# A nanobody against an Aerococcaceae glutaredoxin

The surface this nanobody covers on its target, a glutaredoxin from Aerococcaceae, is largely helical, with some strand and loop alongside. It includes a small nonpolar patch of proline, leucine and alanines, a glutamate beside that patch, and a cluster of acidic side chains near the end of the chain.

Target sequence: MKAILYYSDKCPDTPPFVEALKAQNIDYDSINIMASMKNLKEFLALRDQKEAFLPIKAAHQAGVPVLKWGDQFIFDLEELSDL

Starting nanobody: QVQLVESGGGLVQPGGSLRLSCAASGRDISGLNLNWVRQPPGKGLEWVSGILGRNGTRVYADSVEGRFTIIRDNDKKMVYLQMTSLKTEDTAVYYCAKDIQSLRRRLQSGGSEGQGTQVTVSS

Residues are numbered sequentially along each chain, without an antibody numbering scheme. All structures and effects on binding described here are computed, and none has been tested by experiment.

At the start, the binder's Trp47 and Val59 rest on the nonpolar patch around target Pro55, while its Ile100 and Arg104 meet target Glu51. Binder Arg27, Leu32, Asn33 and Lys98 face the acidic cluster of Asp76, Glu78, Glu79 and Asp82. Every mutation below is in the binder, and each variant is made from the best design so far and compared with it.

## Around target Pro55 and Glu51

How is recognition of the target altered by changing leucine 52 to valine, asparagine 55 to arginine and glutamine 101 to serine? Leu52 grazes target Pro55, Ile56, Ala59 and Gln61, Asn55 has no lasting contact, and Gln101 just reaches target Asp71.

Predicted recognition improves, and all three mutations are carried forward. Val52 settles against target Pro55, Ser101 brushes target Glu51, and Arg55 finds no regular partner. Elsewhere, binder Arg27 gains a salt bridge to target Asp76 and contact with Glu79, and binder Asp99 meets target Ala52. The loops may simply sit better, but this variant cannot show which mutation is responsible.

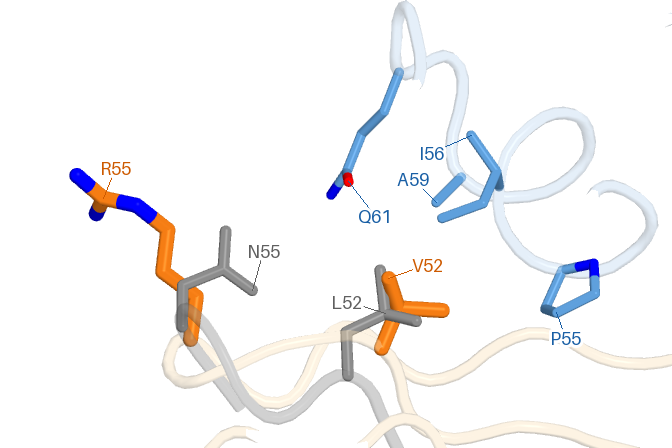
Leucine 52 to valine and asparagine 55 to arginine, with old side chains in gray, new ones in orange, and target Pro55, Ile56, Ala59 and Gln61 in blue. Here and below, any dashes link polar atoms that lie close in one sampled model; some don't hold up in repeat predictions, and the text doesn't count them.

Does changing asparagine 33 to aspartate, asparagine 35 to serine and serine 101 to phenylalanine improve or worsen binding? The old contacts are all light: Asn33 with target Ile56 and Phe75, Asn35 with Pro55, and Ser101 with Glu51.

It greatly worsens predicted binding, and the variant is dropped. The binder cannot be placed reliably on the target, so there are no new contacts to interpret. Extra negative charge near an acidic surface and a large ring in place of serine are both plausible causes.

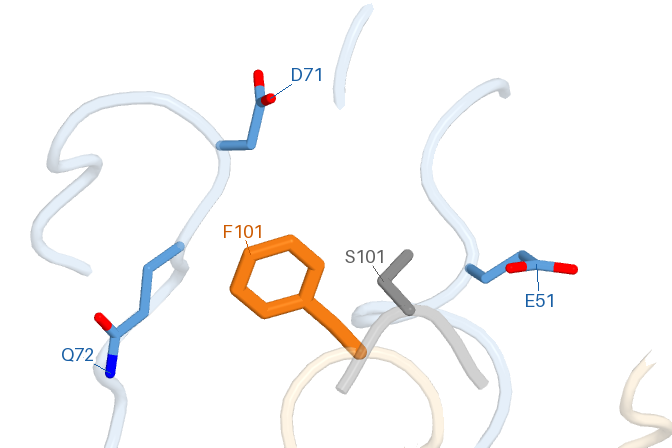
Serine 101 to phenylalanine, shown with target Glu51, Asp71 and Gln72.

Is reverting valine 52 to leucine likely to harm binding? The valine lies against target Pro55.

No, the prediction is about neutral, and the best design so far keeps valine. Leucine also rests on Pro55. Binder Gln1 and Arg105 gain contacts with target Asp82 and Gln72, respectively, while binder Arg27 and Arg54 lose their salt bridges to target Asp76, and Arg27 leaves Glu79. In this setting the gains and losses may roughly cancel.

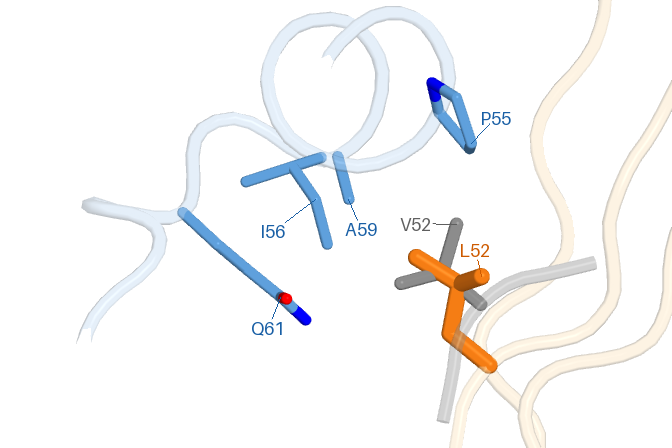
Valine 52 to leucine, shown with target Pro55, Ile56, Ala59 and Gln61.

## The binder's first and third loops

Does mutating aspartate 28 to serine make the association less stable? Asp28 sits close to target Glu78, which carries the same negative charge.

No, the modelled association becomes more stable, and this variant becomes the best design so far. Ser28 only grazes Glu78, so the likely benefit is relief from repulsion. In the third loop, binder Ser101 also gains hydrogen bonds to target Glu51, including a backbone bond, which suggests that a change in one loop can affect how another sits.

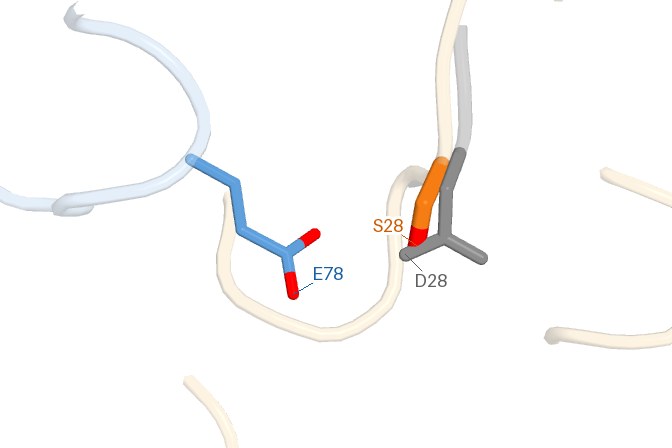
Aspartate 28 to serine, shown with target Glu78.

Is binding impaired by changing glycine 31 to asparagine? The glycine makes only faint contact with target Asp76.

Yes, predicted binding is severely impaired, and glycine stays. Asn31 brushes target Asp76 and Glu78, but binder Asp99 leaves target Ala52 and binder Ser101 loses its hydrogen bonds to Glu51. Glycine takes little room and allows unusual backbone shapes, so replacing it may shift the loop and the binder with it.

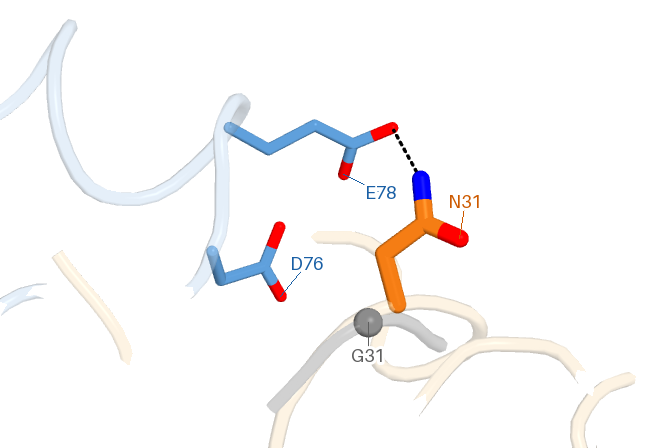
Glycine 31 to asparagine, shown with target Asp76 and Glu78.

Does returning serine 101 to glutamine leave affinity intact? The serine is hydrogen-bonded to target Glu51, with the backbone taking part.

No, predicted affinity drops sharply, and serine is retained. Gln101 bonds to the backbone of target Asp71 instead, and binder Trp47 loses contact with target Leu54. A short polar side chain probably lets this loop lie close to Glu51, whereas the longer glutamine reaches past it.

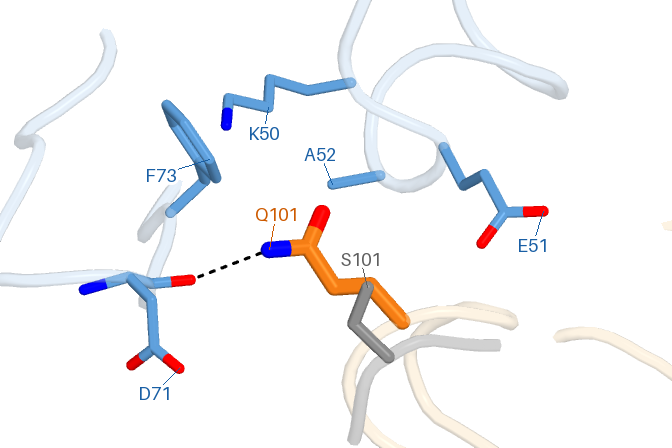
Serine 101 to glutamine, shown with target Lys50, Glu51, Ala52, Asp71 and Phe73.

## The target's acidic cluster and Glu51

What happens to recognition on changing arginine 27 to tryptophan, glycine 31 to leucine and isoleucine 100 to glutamine? Arg27 forms salt bridges with target Asp76 and Asp82, hydrogen-bonds to the backbone of Glu78, and lies against Glu78 and Glu79. Gly31 grazes target Asp76, and Ile100 rests on target Glu51.

Recognition is predicted to worsen greatly, and none of the mutations is kept. No dependable bound arrangement emerges. Losing the arginine's charge and crowding the glycine position could both contribute, but the effects cannot be separated here.

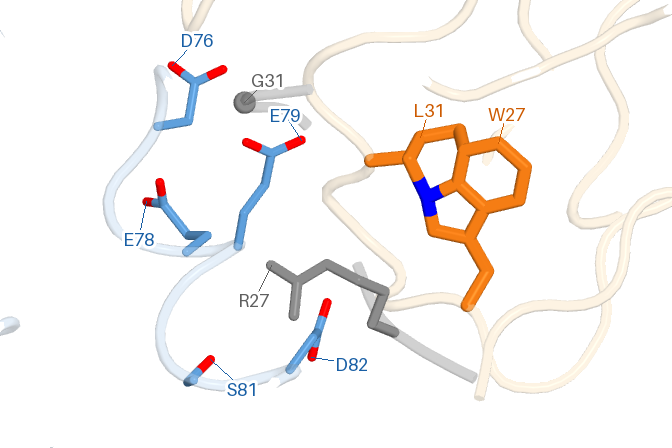
Arginine 27 to tryptophan and glycine 31 to leucine, shown with target Asp76, Glu78, Glu79, Ser81 and Asp82.

Is binding better or worse after changing arginine 27 to glutamate, asparagine 35 to lysine and arginine 104 to lysine? Arg27 spans the acidic cluster, Asn35 skims target Pro55, and Arg104 forms a salt bridge with target Glu51.

Computed binding is far worse, so the variant is discarded. Its position on the target is too uncertain to reveal contacts. Glutamate 27 would face several like charges, making repulsion a reasonable suspect, though either lysine may add to the cost.

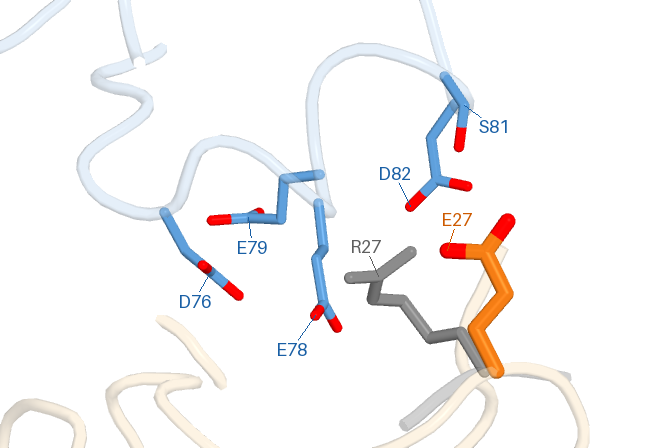
Arginine 27 to glutamate, overlaid on the earlier design's pose, with target Asp76, Glu78, Glu79, Ser81 and Asp82.

Is arginine 27 to tyrosine, on its own, likely to be harmful? It replaces the side chain that links target Asp76 and Asp82.

Yes, it is predicted to be very harmful, and arginine stays. Tyr27 lies against target Glu78, Glu79 and Asp82 without the salt bridges or the bond to the Glu78 backbone. Binder Ser101 also loses its backbone hydrogen bond to target Glu51. Covering this acidic surface appears to be a poor substitute for matching its charge.

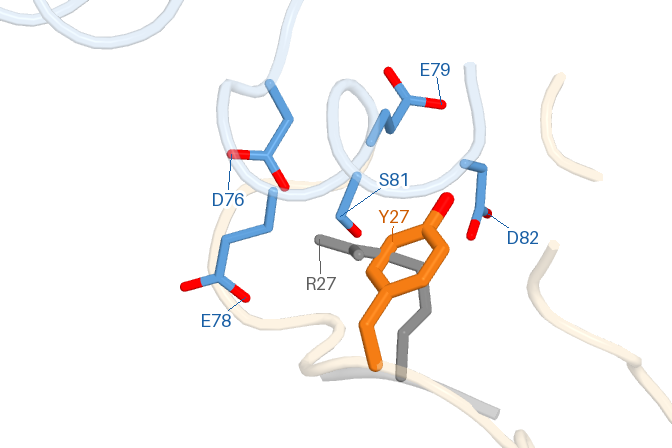
Arginine 27 to tyrosine, shown with target Asp76, Glu78, Glu79, Ser81 and Asp82.

Does changing isoleucine 100 to arginine destabilise the complex? Ile100 leans on target Glu51.

No, predicted stability is about the same, and the best design so far keeps isoleucine. Arg100 still leans on Glu51 and adds a salt bridge to it. However, binder Ser101 loses a hydrogen bond to that glutamate, and binder Trp47 loses contact with target Pro55. These losses may offset the new attraction, especially as binder Arg104 already supplies a positive partner.

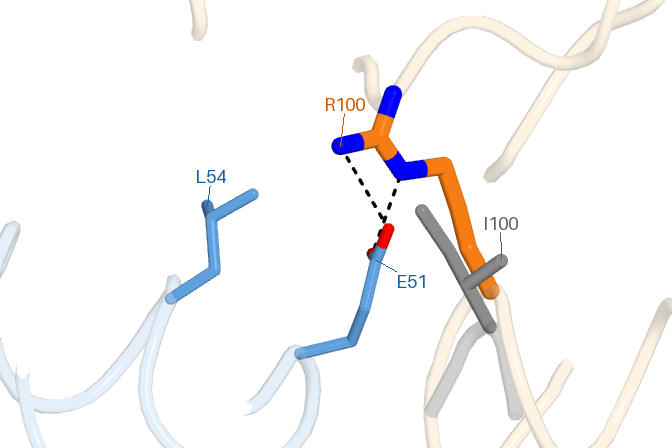
Isoleucine 100 to arginine, shown with target Glu51 and Leu54.

Is binding impaired by arginine 27 to glycine? The arginine touches target Asp76, Glu78, Glu79 and Asp82.

Yes, modelled binding is heavily impaired, and the mutation is not adopted. Gly27 makes no lasting contact with the target, and the backbone hydrogen bond between binder Ser101 and target Glu51 disappears. Since glycine adds no bulk, the penalty probably reflects the missing arginine interactions.

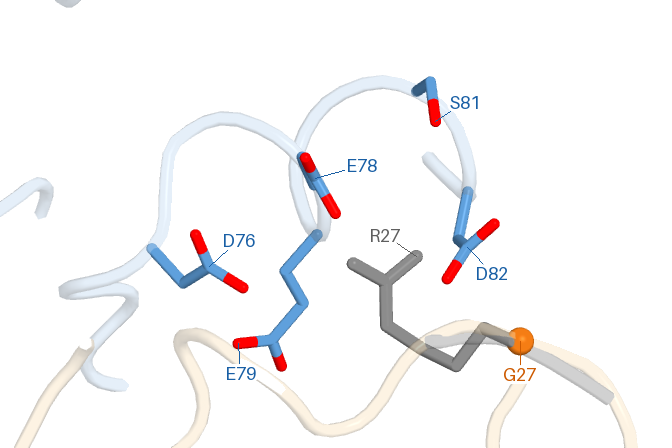
Arginine 27 to glycine, shown with target Asp76, Glu78, Glu79, Ser81 and Asp82.

Does affinity stay intact on changing arginine 27 to asparagine? Along with its salt bridges, the arginine donates a hydrogen bond to the backbone of target Glu78.

No, expected affinity falls steeply, and arginine is kept. Asn27 hydrogen-bonds to target Asp82, and binder Ser28 and Leu32 gain hydrogen bonds to target Glu78 and Asp76, respectively. Binder Ser101 again loses its backbone bond to Glu51. Neutral hydrogen bonds seem unable to replace a long, positive side chain that reaches several acids at once.

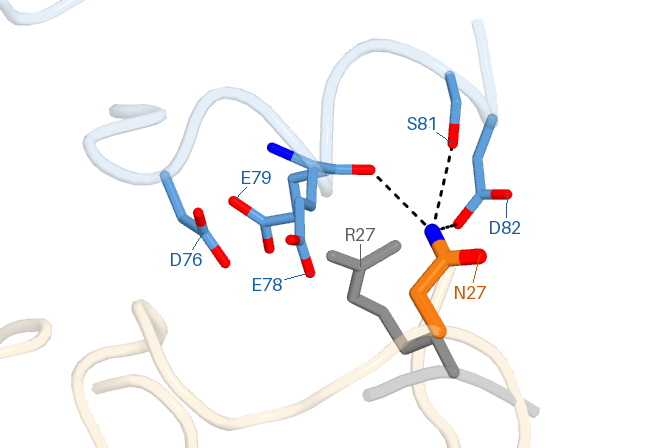
Arginine 27 to asparagine, shown with target Asp76, Glu78, Glu79, Ser81 and Asp82.

## The target's nonpolar patch, acidic cluster and Asp71

With Ser28 now in the binder, how does valine 52 to leucine alter recognition? Val52 still sits on target Pro55.

Predicted recognition becomes far worse, and valine stays. Leu52 contacts target Pro55 and Ile56, and binder Trp47 gains contact with target Ala58. Meanwhile, binder Thr57 leaves target Ala59, and binder Ser101 loses its hydrogen bonds to Glu51. Those bonds arrive with Ser28, after the earlier, neutral leucine variant. The larger side chain may therefore disturb a fit that the earlier design does not have.

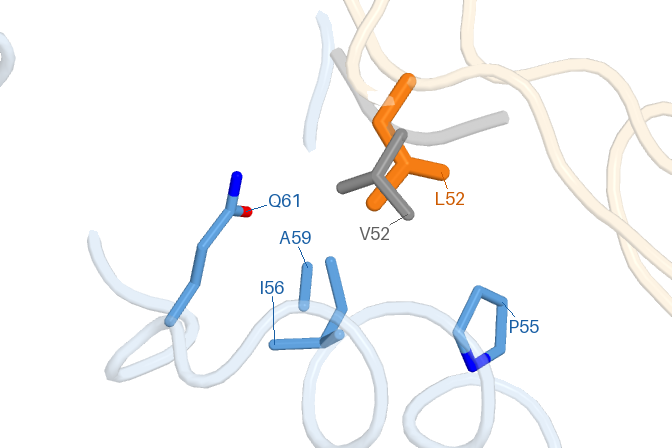
Valine 52 to leucine, drawn with target Pro55, Ile56, Ala59 and Gln61.

Does arginine 27 to phenylalanine improve or worsen binding? Arg27 pairs with target Asp76 and Asp82 while lying along Glu78 and Glu79.

It worsens predicted binding by a wide margin, and the variant is set aside. The complex cannot be modelled with confidence, so contacts offer no explanation. An uncharged ring cannot form salt bridges, which fits the other results at this position.

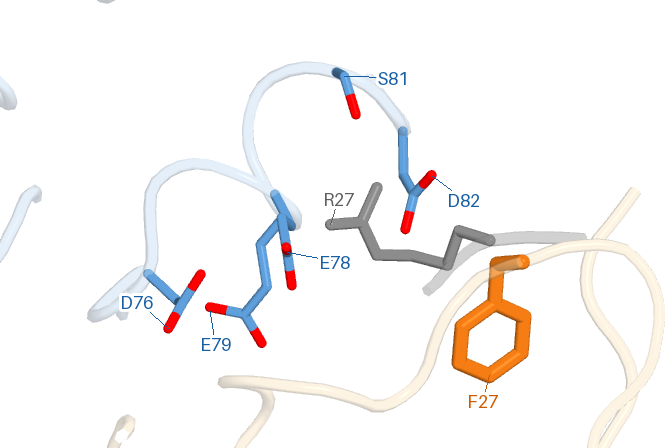
Arginine 27 to phenylalanine, shown with target Asp76, Glu78, Glu79, Ser81 and Asp82.

Is leucine 32 to asparagine likely to harm binding? Leu32 rests against target Glu79.

Yes, the predicted harm is large, and leucine remains. Asn32 contacts target Asp76 instead, binder Asn33 gains a backbone hydrogen bond to Asp76, and binder Lys98 meets Glu79. The binder's third loop loses both the Asp99 contact with target Ala52 and the Ser101 bonds to target Glu51. Even glutamate has a nonpolar stretch, and leucine may use it to hold the binder in position.

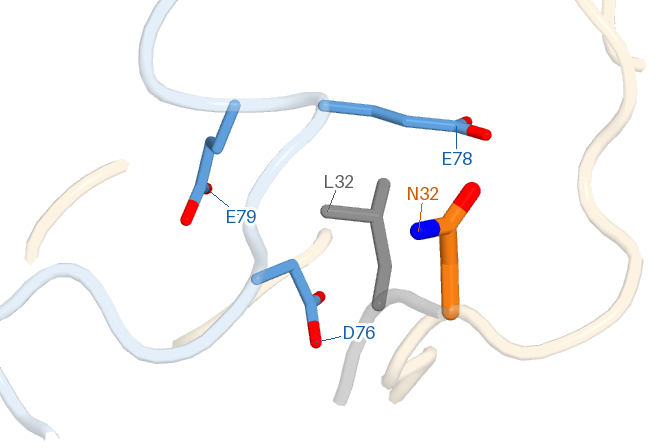
Leucine 32 to asparagine, shown with target Asp76, Glu78 and Glu79.

Does serine 102 to leucine make the association less stable? Ser102 has no consistent contact with the target.

No, the association is predicted to become more stable, and the mutation is kept. Leu102 only skims target Asp71 and Gln72, but binder Arg105 gains a salt bridge with Asp71. The benefit may be indirect, with leucine favoring a loop shape that brings the arginine to its partner.

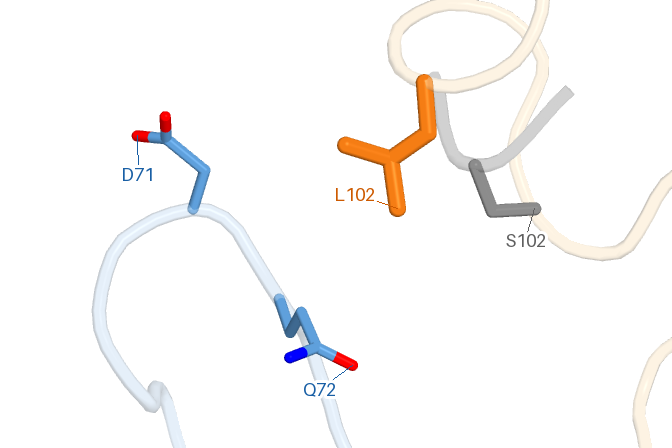
Serine 102 to leucine, shown with target Asp71 and Gln72.

## The whole interface

The Leu102 variant is the best design overall, with a confidently modelled interface and far better predicted binding than the start. It combines leucine 52 to valine, asparagine 55 to arginine, glutamine 101 to serine, aspartate 28 to serine and serine 102 to leucine.

Final nanobody: QVQLVESGGGLVQPGGSLRLSCAASGRSISGLNLNWVRQPPGKGLEWVSGIVGRRGTRVYADSVEGRFTIIRDNDKKMVYLQMTSLKTEDTAVYYCAKDISLLRRRLQSGGSEGQGTQVTVSS

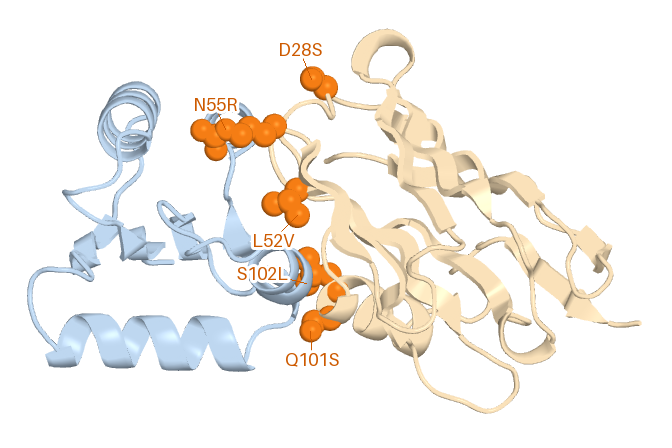
The final complex, with the target in pale blue, the binder in pale orange and the side chains that differ from the start as orange spheres.

What does this target want from a binder? The predictions favor positive side chains placed against its acids. The clearest case is binder Arg27, where every replacement tried fares far worse. In the final model, binder Arg54 also pairs with target Asp76 and Glu78, Lys98 with Glu79, Arg104 with Glu51, and Arg105 with Asp71, though none of these is tested alone. Further charge at binder position 100 brings no clear gain.

They also favor nonpolar contact from binder Trp47, Val52 and Val59 around target Pro55, and from binder Leu32 on target Glu79. The binder's loops do best with a neutral serine at 28, glycine at 31, a compact valine at 52, a small hydrogen-bonding serine at 101 and leucine at 102. The predictions argue against negative charge facing the acidic cluster, an uncharged residue at 27, asparagine at 32, and extra bulk at 31, at 101 or, once Ser28 is present, at 52.